User: The target is the MTTase N-terminal domain of tRNA-2-methylthio-N(6)-dimethylallyladenosine synthase from Rickettsia typhi.

Target sequence: KKLYIKTYGCQMNVYDSVKIQDLLYPFGYESTEDIKEADIIILNTCHIREKAAEKTYSELGRIKKLQNTRKQEGLNPAIIVVAGCVAQAEGEVIFTRTPYVDIVVGPQSYYNLPELISKVVR

Starting antibody Fv, numbered sequentially along each chain: VH: EVQLVESGGGLVQPGGSLRLSCAASGFTFSDYVMNWVRQAPGKGLEWVSWINMRGIVSYYADSVKGRFTISRDNAKNSLSLQMNSLRDEDTAVYYCARDELLDDHVVLDVWGQGTTVTVSS VL: DIQMTQSPSSVSASVGDRVTITCRASQGIDKYLAWYQQKPGKAPKFLIYAASKLHSGVPSRFSGSGSGTDFTLTISSLQPEDFATYYCLQLDSFPRTFGGGTKVEIK

Co-folded model of the target and the binder:
């Protein structure tokens, strides 16, 4: 199983991305630099960058196109996670605006990811 | 043809329970977020509940929170609304409605014909 | 919660008249606004998404405009089949909320 994390912004997010990788490794997820092979795609977002929410929604639009291609090829769609400070700030708005997002998790809730992913896989 | 058909409405006493169903056909049900919307007699539309494509995340209007449960069975192409502790103000026509994403904006594009719930002593 | 204030609550007009219906959101909703038409005894029919984009098959006499908090649905030349109640719906935030409706009556 392959995990792709796109990390935005600051050094604290780099630490958080490493924590997420370590958290999911025992569940069989190995990191990949190729988004096309990922079984889980995580946007680890940061508030520091100007217009961070706009950039997050823009990237989600690109991921939706990737999911459409996977569907056309008969492949399972990747699990889409929005994490970090934009996830905390936007909260449930992400779900109503981008209905193809599976998980929204703020910085204090990363430890919930294995359980949340398990629910989606089932 | 894309179609949604509600069923399960009826007459029920206050405090009672009722389970509504919505059968989907003509599209890949698991690719769409689903909603329940209701309309009391002579009144406007009220959004009731929302459930994501996978059936894991749900949201409710405050007026029904804790009493109603939305669920879906993607293998059977069905959406459900379990309604408990029913009140007179829950009397309405209940519609199921599909989210669609058009130009990166959501809309409720397909609606069923509705099923009527009457809560009366 | 985002409140959608729709006005007028009703309007009586003649065939050929221009009818304008407004919705005002209690906070900004960008363009996450849709318009619906509902005839008596029927389910609502989707007309406009993204505040201003017409659904396929909707007559061009219908138009929508606005962004942020103030939105307008216009029927440029009212036809007999346009007798109905019209609703706006915001889809920006939970709970999703409808306007109170505008009943358009043909004289």
């Amino acid at each position: 199983k392959k995990l792709y994390i796109k990390t935005y912004g600051c050094q604290m997010n780099v630490y958080d991305s490493v924590k997420i990788q370590d958290l999911l490794y025992p569940f069989g997820y190995e990191s990949t630099e190729d988004i096309k092979e990922a079984d889980i795609i995580i946007l680890n977002t940061c508030h520091i960058r100007e217009k961070a929410a706009e950039k997050t929604y823009s990237e989600l639009g690109r991921i939706k196109k990737l999911q459409n291609t996977r569907k056309q090829e008969g492949l399972n769609p990747a699990i889409i996670v929005v994490a970090g400070c934009v996830a905390q700030a936007e909260g449930e708005v992400i779900f109503t605006r981008t209905p193809y997002v599976d998980i929204v998790v703020g910085p204090q809730s990363y430890y919930n990811l294995p359980e949340l992913i398990s629910k989606v896989v089932r | 043809e894309v179609q949604l058909v509600e069923s399960g409405g009826g007459l029920v006493q206050p405090g009672g329970s009722l389970r509504l169903s919505c059968a989907a056909s003509g599209f890949t049900f698991s690719d769409y977020v689903m909603n329940w919307v209701r309309q009391a007699p002579g009144k406007g539309l009220e959004w009731v509940s929302w459930i994501n494509m996978r059936g894991i995340v749900s949201y409710y209007a405050d007026s029904v929170k804790g009493r109603f449960t939305i669920s879906r069975d993607n293998a059977k192409n069905s959406l459900s609304l379990q309604m408990n502790s029913l009140r007179d103000e829950d009397t309405a026509v209940y519609y199921c409605a599909r989210d669609e994403l058009l130009d990166d904006h959501v809309v409720l594009d397909v609606w069923g014909q509705g099923t009527t719930v009457t809560v009366s002593s | 919660d985002i409140q959608m204030t729709q006005s007028p609550s009703s309007v009586s007009a003649s065939v050929g008249d221009r009818v304008t219906i407004t919705c005002r959101a209690s906070q900004g909703i960008d363009k996450y606004l849709a318009w619906y038409q509902q005839k008596p005894g029927k389910a609502p029919k989707f007309l406009i998404y993204a505040a201003s984009k017409l659904h396929s098959g909707v007559p061009s006499r219908f138009s929508g405009s606005g962004s942020g908090t103030d939105f307008t649905l216009t029927i440029s030349s009212l036809q007999p089949e346009d007798f109905a109640t019209y609703y706006c719906l915001q889809l920006d935030s939970f709970p999703r909320t409808f306007g109170g409706g505008t009943k358009v009556e043909i004289k």

Advisor: Every structure and binding outcome here is computed rather than measured.

User: What happens in the first round, with VH Leu101Tyr, VH Val106Trp and VL Arg96Trp?

Advisor: In CDR-H3, Leu101 rests against target Tyr100 and Val106 against target Pro99, while Arg96 in CDR-L3 hydrogen-bonds to target Thr96. The combination is predicted to be very harmful. No reliable binding pose emerges. Three bulky rings may overcrowd this patch, but none can be blamed individually.

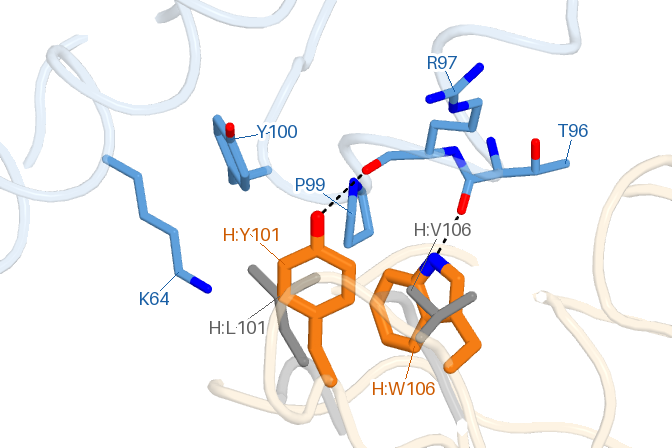
VH Val106Trp and Leu101Tyr near target Thr96, Pro99 and Tyr100, with old side chains gray, new ones orange and target residues blue. Throughout, dashed lines are the polar contacts of just the one model drawn; a bond that most other predictions lack is treated as absent in the text.

User: How about VL Tyr32Gln, Phe94His and Arg96Ser?

Advisor: Tyr32 in CDR-L1 lies against target Arg97, Phe94 in CDR-L3 covers target Glu92, Phe95 and Thr96, and VL Arg96 bonds to that same threonine. Predicted affinity is far lower than for the start. The complex cannot be modelled with confidence, perhaps because smaller polar side chains give up too much contact with this target helix.

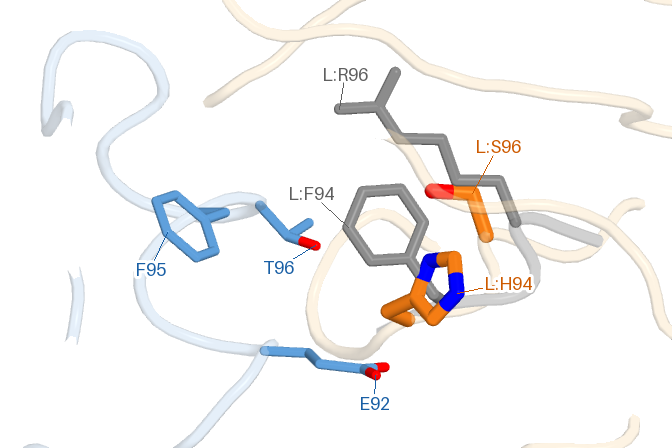
VL Phe94His and Arg96Ser beside target Glu92, Phe95 and Thr96.

User: And VH Tyr32Asp, VH Met53Gln and VL Ser52Thr?

Advisor: Only Met53, in CDR-H2, has a steady partner, target Tyr100. This variant comes out slightly behind the start in the prediction. VH Gln53 merely grazes target Pro99, Tyr100 and Asp102, although VH Trp50 gains contact with the proline. Looser packing may contribute, but so may the two substitutions outside the interface.

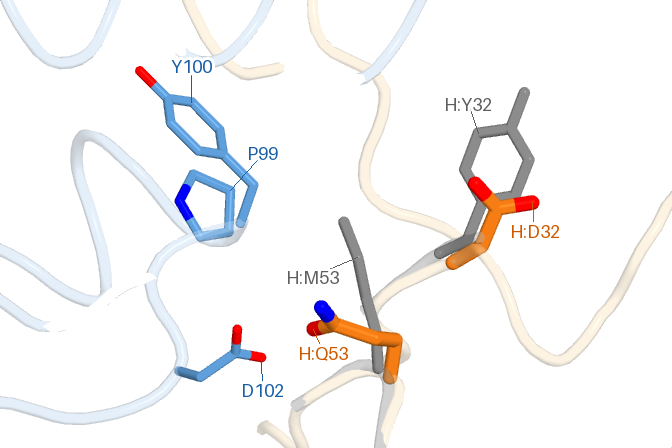
VH Met53Gln and Tyr32Asp with target Pro99, Tyr100 and Asp102.

User: What do VH Met53Ala, VH Glu100Asp and VL Tyr32Trp do?

Advisor: VH Met53 touches target Tyr100, VL Tyr32 touches target Arg97, and Glu100 in CDR-H3 has no steady contact. The set is predicted to be deleterious. The tryptophan keeps its partner, the alanine does not, and VH Asn52 and Arg54 gain hydrogen bonds to the target backbone. However, VH Val33 and Val106 leave target Pro99, and VL Leu91 loses its bond to target Thr96, suggesting an unfavorable shift in seating.

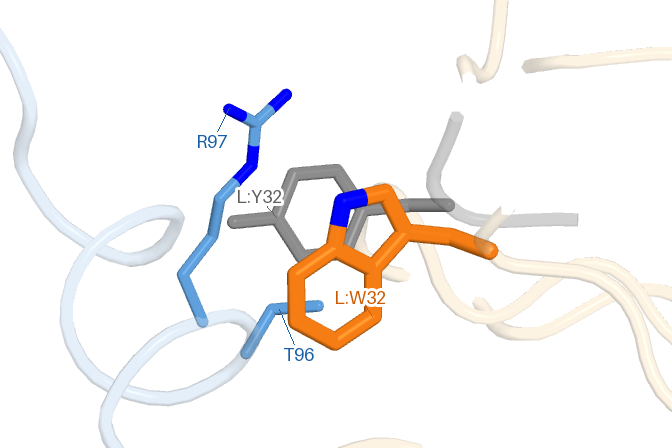
VL Tyr32Trp next to target Thr96 and Arg97.

User: What about VL Arg96Phe alone?

Advisor: The arginine hydrogen-bonds to both the backbone and side chain of target Thr96. Predicted affinity is far higher with phenylalanine, and this becomes the running best. The ring packs against the threonine, whose bond to the VL backbone moves from Leu91 to Asp92. VH Arg54 gains a bond to the backbone of target Ala78, and VH Leu101 reaches target Pro99. Phenylalanine probably fills the space without the cost of burying a charge. Tryptophan may have been too large in round one, though it was not tested alone.

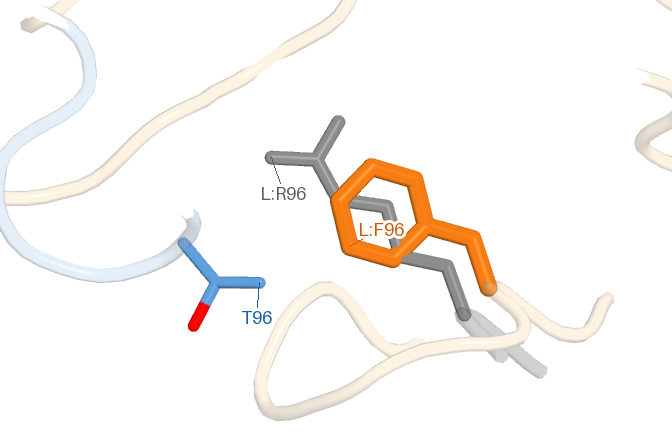
VL Arg96Phe beside target Thr96.

User: On that background, how do VH Asp104Val and VL Asp30Glu fare?

Advisor: Asp104 in CDR-H3 brushes target Arg97, and Asp30 in CDR-L1 has no steady partner. The pair is predicted to be harmful. Both new side chains only skim that arginine, which loses its salt bridge to VL Asp92, and VH Asp31 loses packing against target Lys71. Removing a negative charge near the arginine may be the cost.

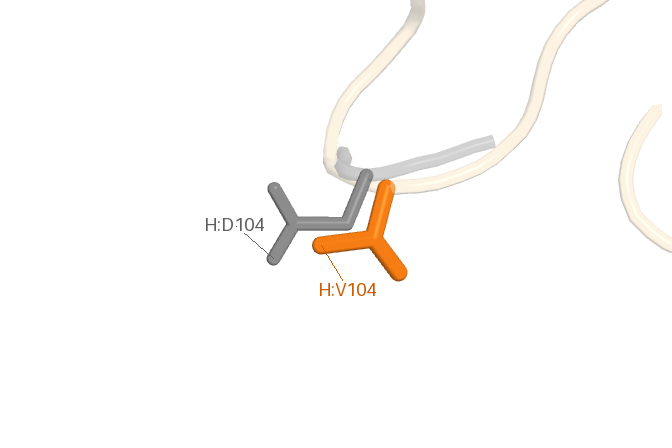
VH Asp104Val, with no target residue near enough to draw.

User: What follows from VH Trp50Phe, VH Arg54Leu and VL Asp92Lys?

Advisor: In CDR-H2, Trp50 leans on target Phe95, while Arg54 salt-bridges target Asp102 and contacts target Ala78 and Val120. VL Asp92 pairs with target Arg97 and bonds to target Thr96. The variant falls far behind in the prediction. Its placement is uncertain, but removing both salt bridges and setting lysine near arginine are plausible causes.

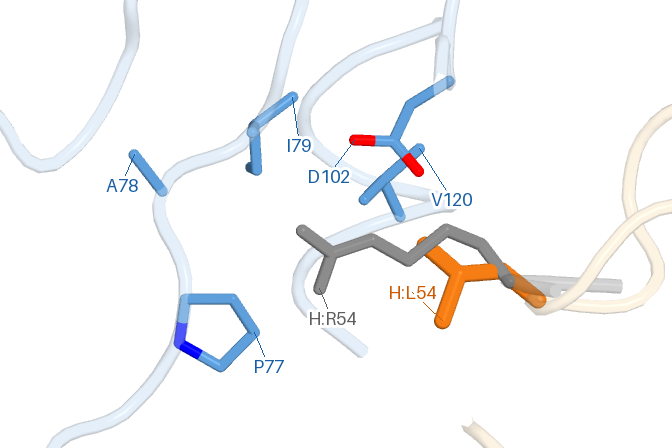
VH Arg54Leu among target Ala78, Asp102 and Val120.

User: And VL Phe94Tyr with VL Phe96Gln?

Advisor: Both rings press on target Thr96, and VL Phe94 also meets target Glu92. Replacing them is predicted to be strongly deleterious. There is no trustworthy pose to inspect. Added polarity probably suits this patch poorly, though the two effects cannot be separated.

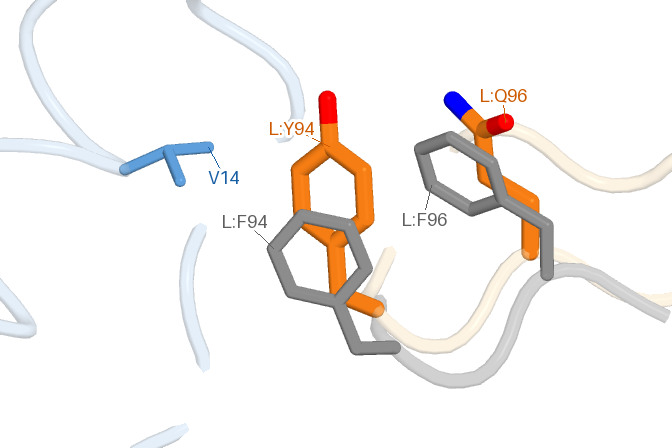
VL Phe94Tyr and Phe96Gln near target Val14, with the old binder laid onto the new pose.

User: What about VH Val106Thr with VL Asp30Glu?

Advisor: VH Val106 sits against target Pro99, while VL Asp30 makes no lasting contact. The pair is predicted to be slightly helpful and joins the running best. VH Thr106 lightly touches target Thr96, and VL Glu30 salt-bridges target Arg97. Glutamate's longer reach may explain the gain, although it made no such bridge in round six and threonine could contribute.

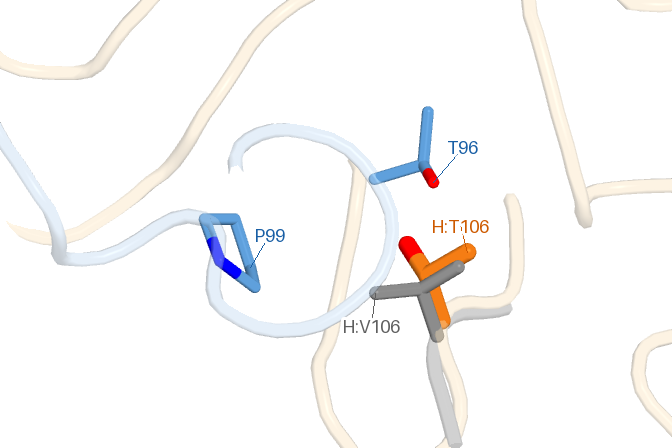
VH Val106Thr with target Thr96 and Pro99.

User: How do VH Met53Arg, VH Ile56Val and VL His55Asn compare?

Advisor: In CDR-H2, Met53 contacts target Tyr100, and Ile56 contacts target Lys119 and Val120. His55 in CDR-L2 has no steady partner. The set is predicted to be neutral, so the running best stands. Both new VH residues keep those contacts, which may be why little changes despite some lost packing on target Lys64 and Lys71.

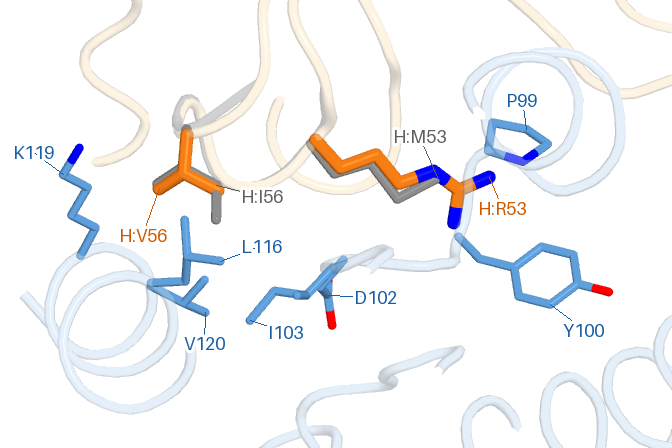
VH Ile56Val and Met53Arg near target Tyr100, Lys119 and Val120.

User: And VH Ile56Thr by itself?

Advisor: The isoleucine lies against target Lys119 and Val120, in a helix. The substitution is predicted to be harmless, but is not kept. Threonine touches both, suggesting that a smaller beta-branched side chain suffices, even a polar one.

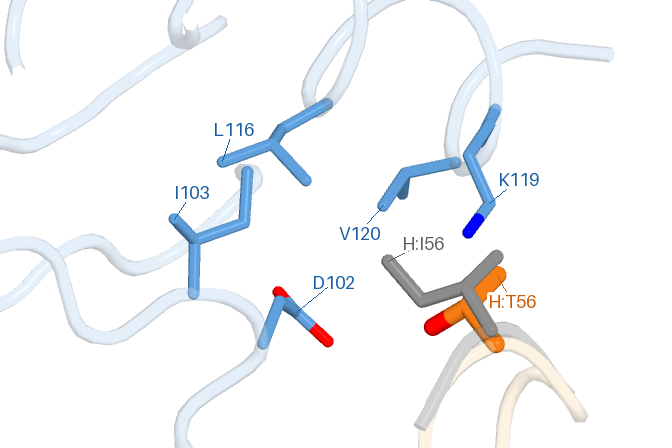
VH Ile56Thr alongside target Ile103, Lys119 and Val120.

User: What happens with VH Ile56Val, VH Leu101Val and VL Ser93Arg?

Advisor: VH Ile56 meets the same helix, VH Leu101 spans target Lys64, Pro99 and Tyr100, and Ser93 in CDR-L3 grazes target Thr96. Predicted affinity is about unchanged, and nothing carries forward. VH Val56 retains its partners, VH Val101 keeps only the proline, and VL Arg93 skims the surface. New packing of VH Thr106 on that proline may offset the losses.

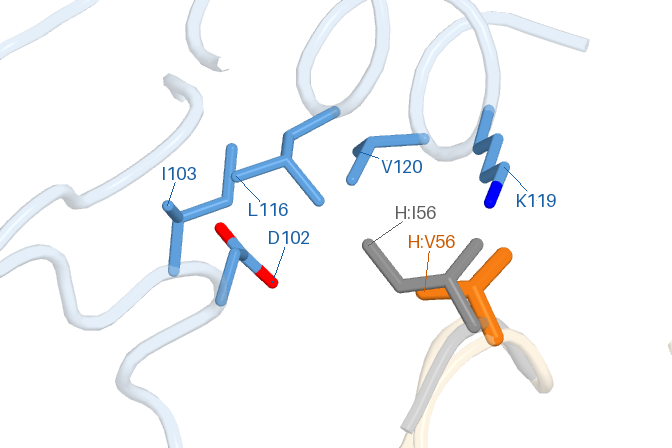
VH Ile56Val with target Leu116, Lys119 and Val120.

User: How about VH Leu101Met, VL Glu30Lys and VL Ser93Arg?

Advisor: The leucine and serine start with the contacts just described, and VL Glu30 salt-bridges target Arg97. This variant comes out level in the prediction and is set aside. VH Met101 holds only target Pro99, VL Arg93 stays marginal, and VL Lys30 puts a like charge near target Arg97. Tolerance of that reversal suggests that the bridge from round nine matters little.

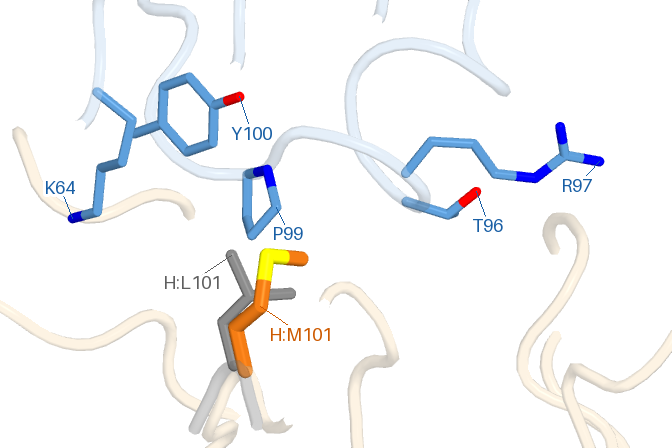
VH Leu101Met near target Lys64, Pro99 and Tyr100.

User: What does VH Met53Ala do alone?

Advisor: The methionine rests on target Tyr100. Trimming it is predicted to be neutral, leaving the running best unchanged. Alanine loses the contact, while VH Arg54 gains packing on target Ile79 and a bond to the backbone of target Pro77, possibly compensating. This points toward the other substitutions as the trouble in round four.

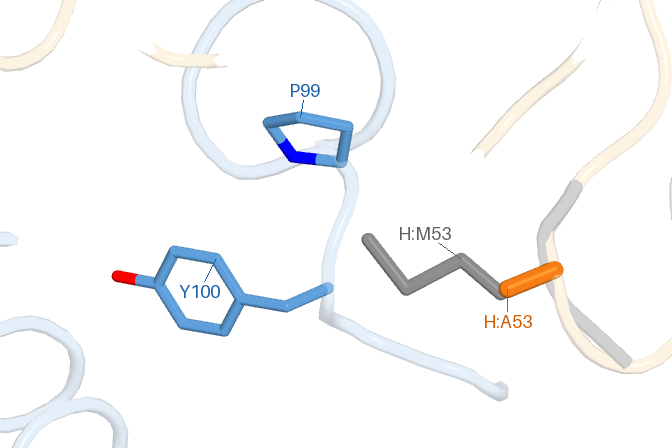
VH Met53Ala beside target Pro99 and Tyr100.

User: And VH Tyr59His?

Advisor: This CDR-H2 tyrosine covers target Glu92 and Phe95. Predicted affinity is lower with histidine. The smaller ring keeps only the glutamate, which in turn loses contact with VL Phe94. Despite some new packing elsewhere, a larger, less polar ring reaching target Phe95 appears to matter.

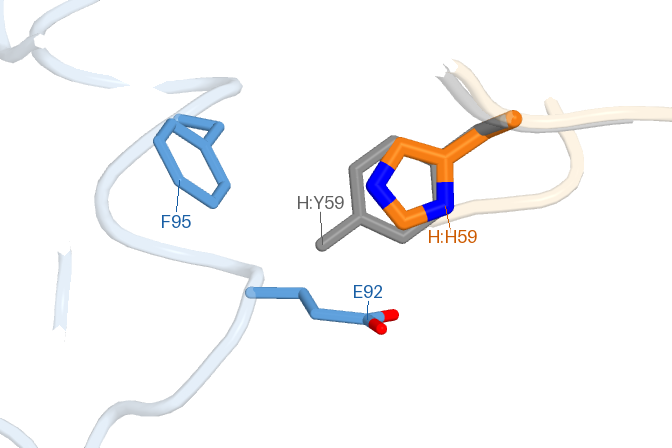
VH Tyr59His next to target Glu92 and Phe95.

User: What comes of VH Leu101Tyr, VL Glu30Gln and VL Asp92Trp?

Advisor: VH Leu101 touches target Lys64, Pro99 and Tyr100, and both VL acids salt-bridge target Arg97. Together the substitutions are predicted to be slightly beneficial, giving a new running best. VH Tyr101 lies on target Pro99 and Tyr100. VL Trp92 covers target Val93 and Arg97 and keeps the backbone bond to target Thr96, while VL Gln30 only brushes the arginine. Aromatic packing may make up for the lost bridges, though no single substitution earns the credit.

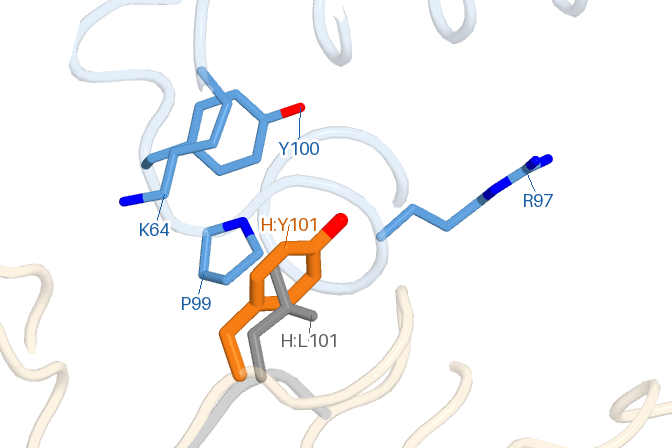
VH Leu101Tyr among target Lys64, Arg97, Pro99 and Tyr100.

User: What about VH Ile56Thr with VL Trp92Asp?

Advisor: VH Ile56 now contacts target Ile103, Lys119 and Val120, and VL Trp92 covers target Val93 and Arg97. The pair is predicted to be harmless, and is not adopted. VL Asp92 regains its salt bridge, VH Thr56 makes a backbone hydrogen bond with target Lys119, and VH Tyr101 bonds to the backbone of target Arg97. These polar contacts seem to balance the lost packing.

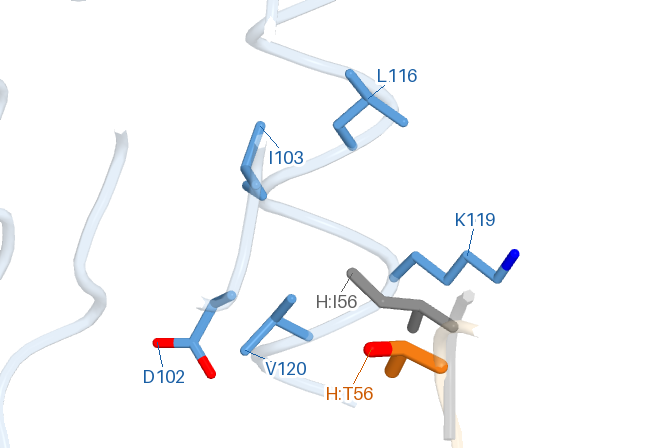
VH Ile56Thr near target Ile103, Lys119 and Val120.

User: And VH Glu100Asp with VL Tyr32Trp and VL Trp92Asp?

Advisor: VH Glu100 has no steady contact, while both VL rings lie against target Arg97. This variant comes out behind in the prediction. VL Trp32 still packs there and VL Asp92 forms its salt bridge, so the contacts do not explain the drop. The first two substitutions also appeared in round four, casting suspicion on one or both.

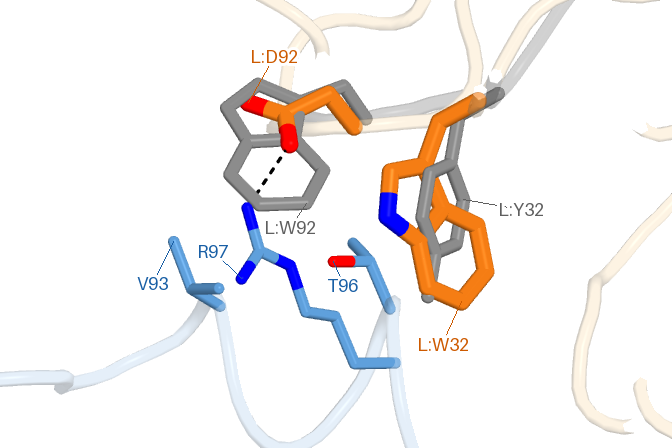
VL Trp92Asp and Tyr32Trp with target Val93, Thr96 and Arg97.

User: Which design is best overall?

Advisor: The design from round sixteen leads, with a confidently modelled interface and predicted affinity far above the start. Its net substitutions are VH Leu101Tyr and Val106Thr, and VL Asp30Gln, Asp92Trp and Arg96Phe.

Its sequence: VH: EVQLVESGGGLVQPGGSLRLSCAASGFTFSDYVMNWVRQAPGKGLEWVSWINMRGIVSYYADSVKGRFTISRDNAKNSLSLQMNSLRDEDTAVYYCARDEYLDDHTVLDVWGQGTTVTVSS VL: DIQMTQSPSSVSASVGDRVTITCRASQGIQKYLAWYQQKPGKAPKFLIYAASKLHSGVPSRFSGSGSGTDFTLTISSLQPEDFATYYCLQLWSFPFTFGGGTKVEIK

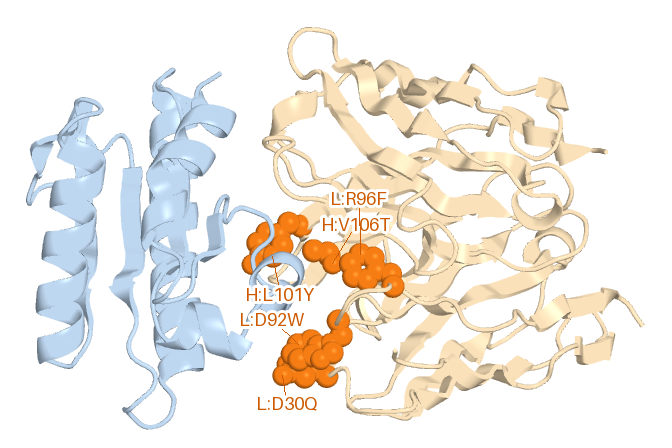
The whole final complex, with the target pale blue, the binder pale orange and side chains that differ from the start as orange spheres.

User: What does this target want from a binder?

Advisor: The predictions favor aromatic packing along the target helix from Glu92 to Arg97. The clearest cases are VL Phe96 on target Thr96 and VH Tyr59 on target Phe95, accompanied by VH Trp50, VL Phe94 and VL Tyr32. Around them, CDR-H3 covers target Pro99, VH Arg54 pairs with target Asp102, and VH Asp31 pairs with target Lys71, though neither bridge is tested alone.

There is more freedom at VH 53, at VH 56 among beta-branched residues, at VH 101 among hydrophobic residues and tyrosine, and at VL 92 between tryptophan and aspartate. The predictions disfavor arginine at VL 96 and histidine at VH 59. From combined substitutions only, they also argue against making VL 94 and 96 more polar, crowding VH 106 and VL 96 with tryptophan, removing the charge at VH 54 or 104, and pairing VH Glu100Asp with VL Tyr32Trp.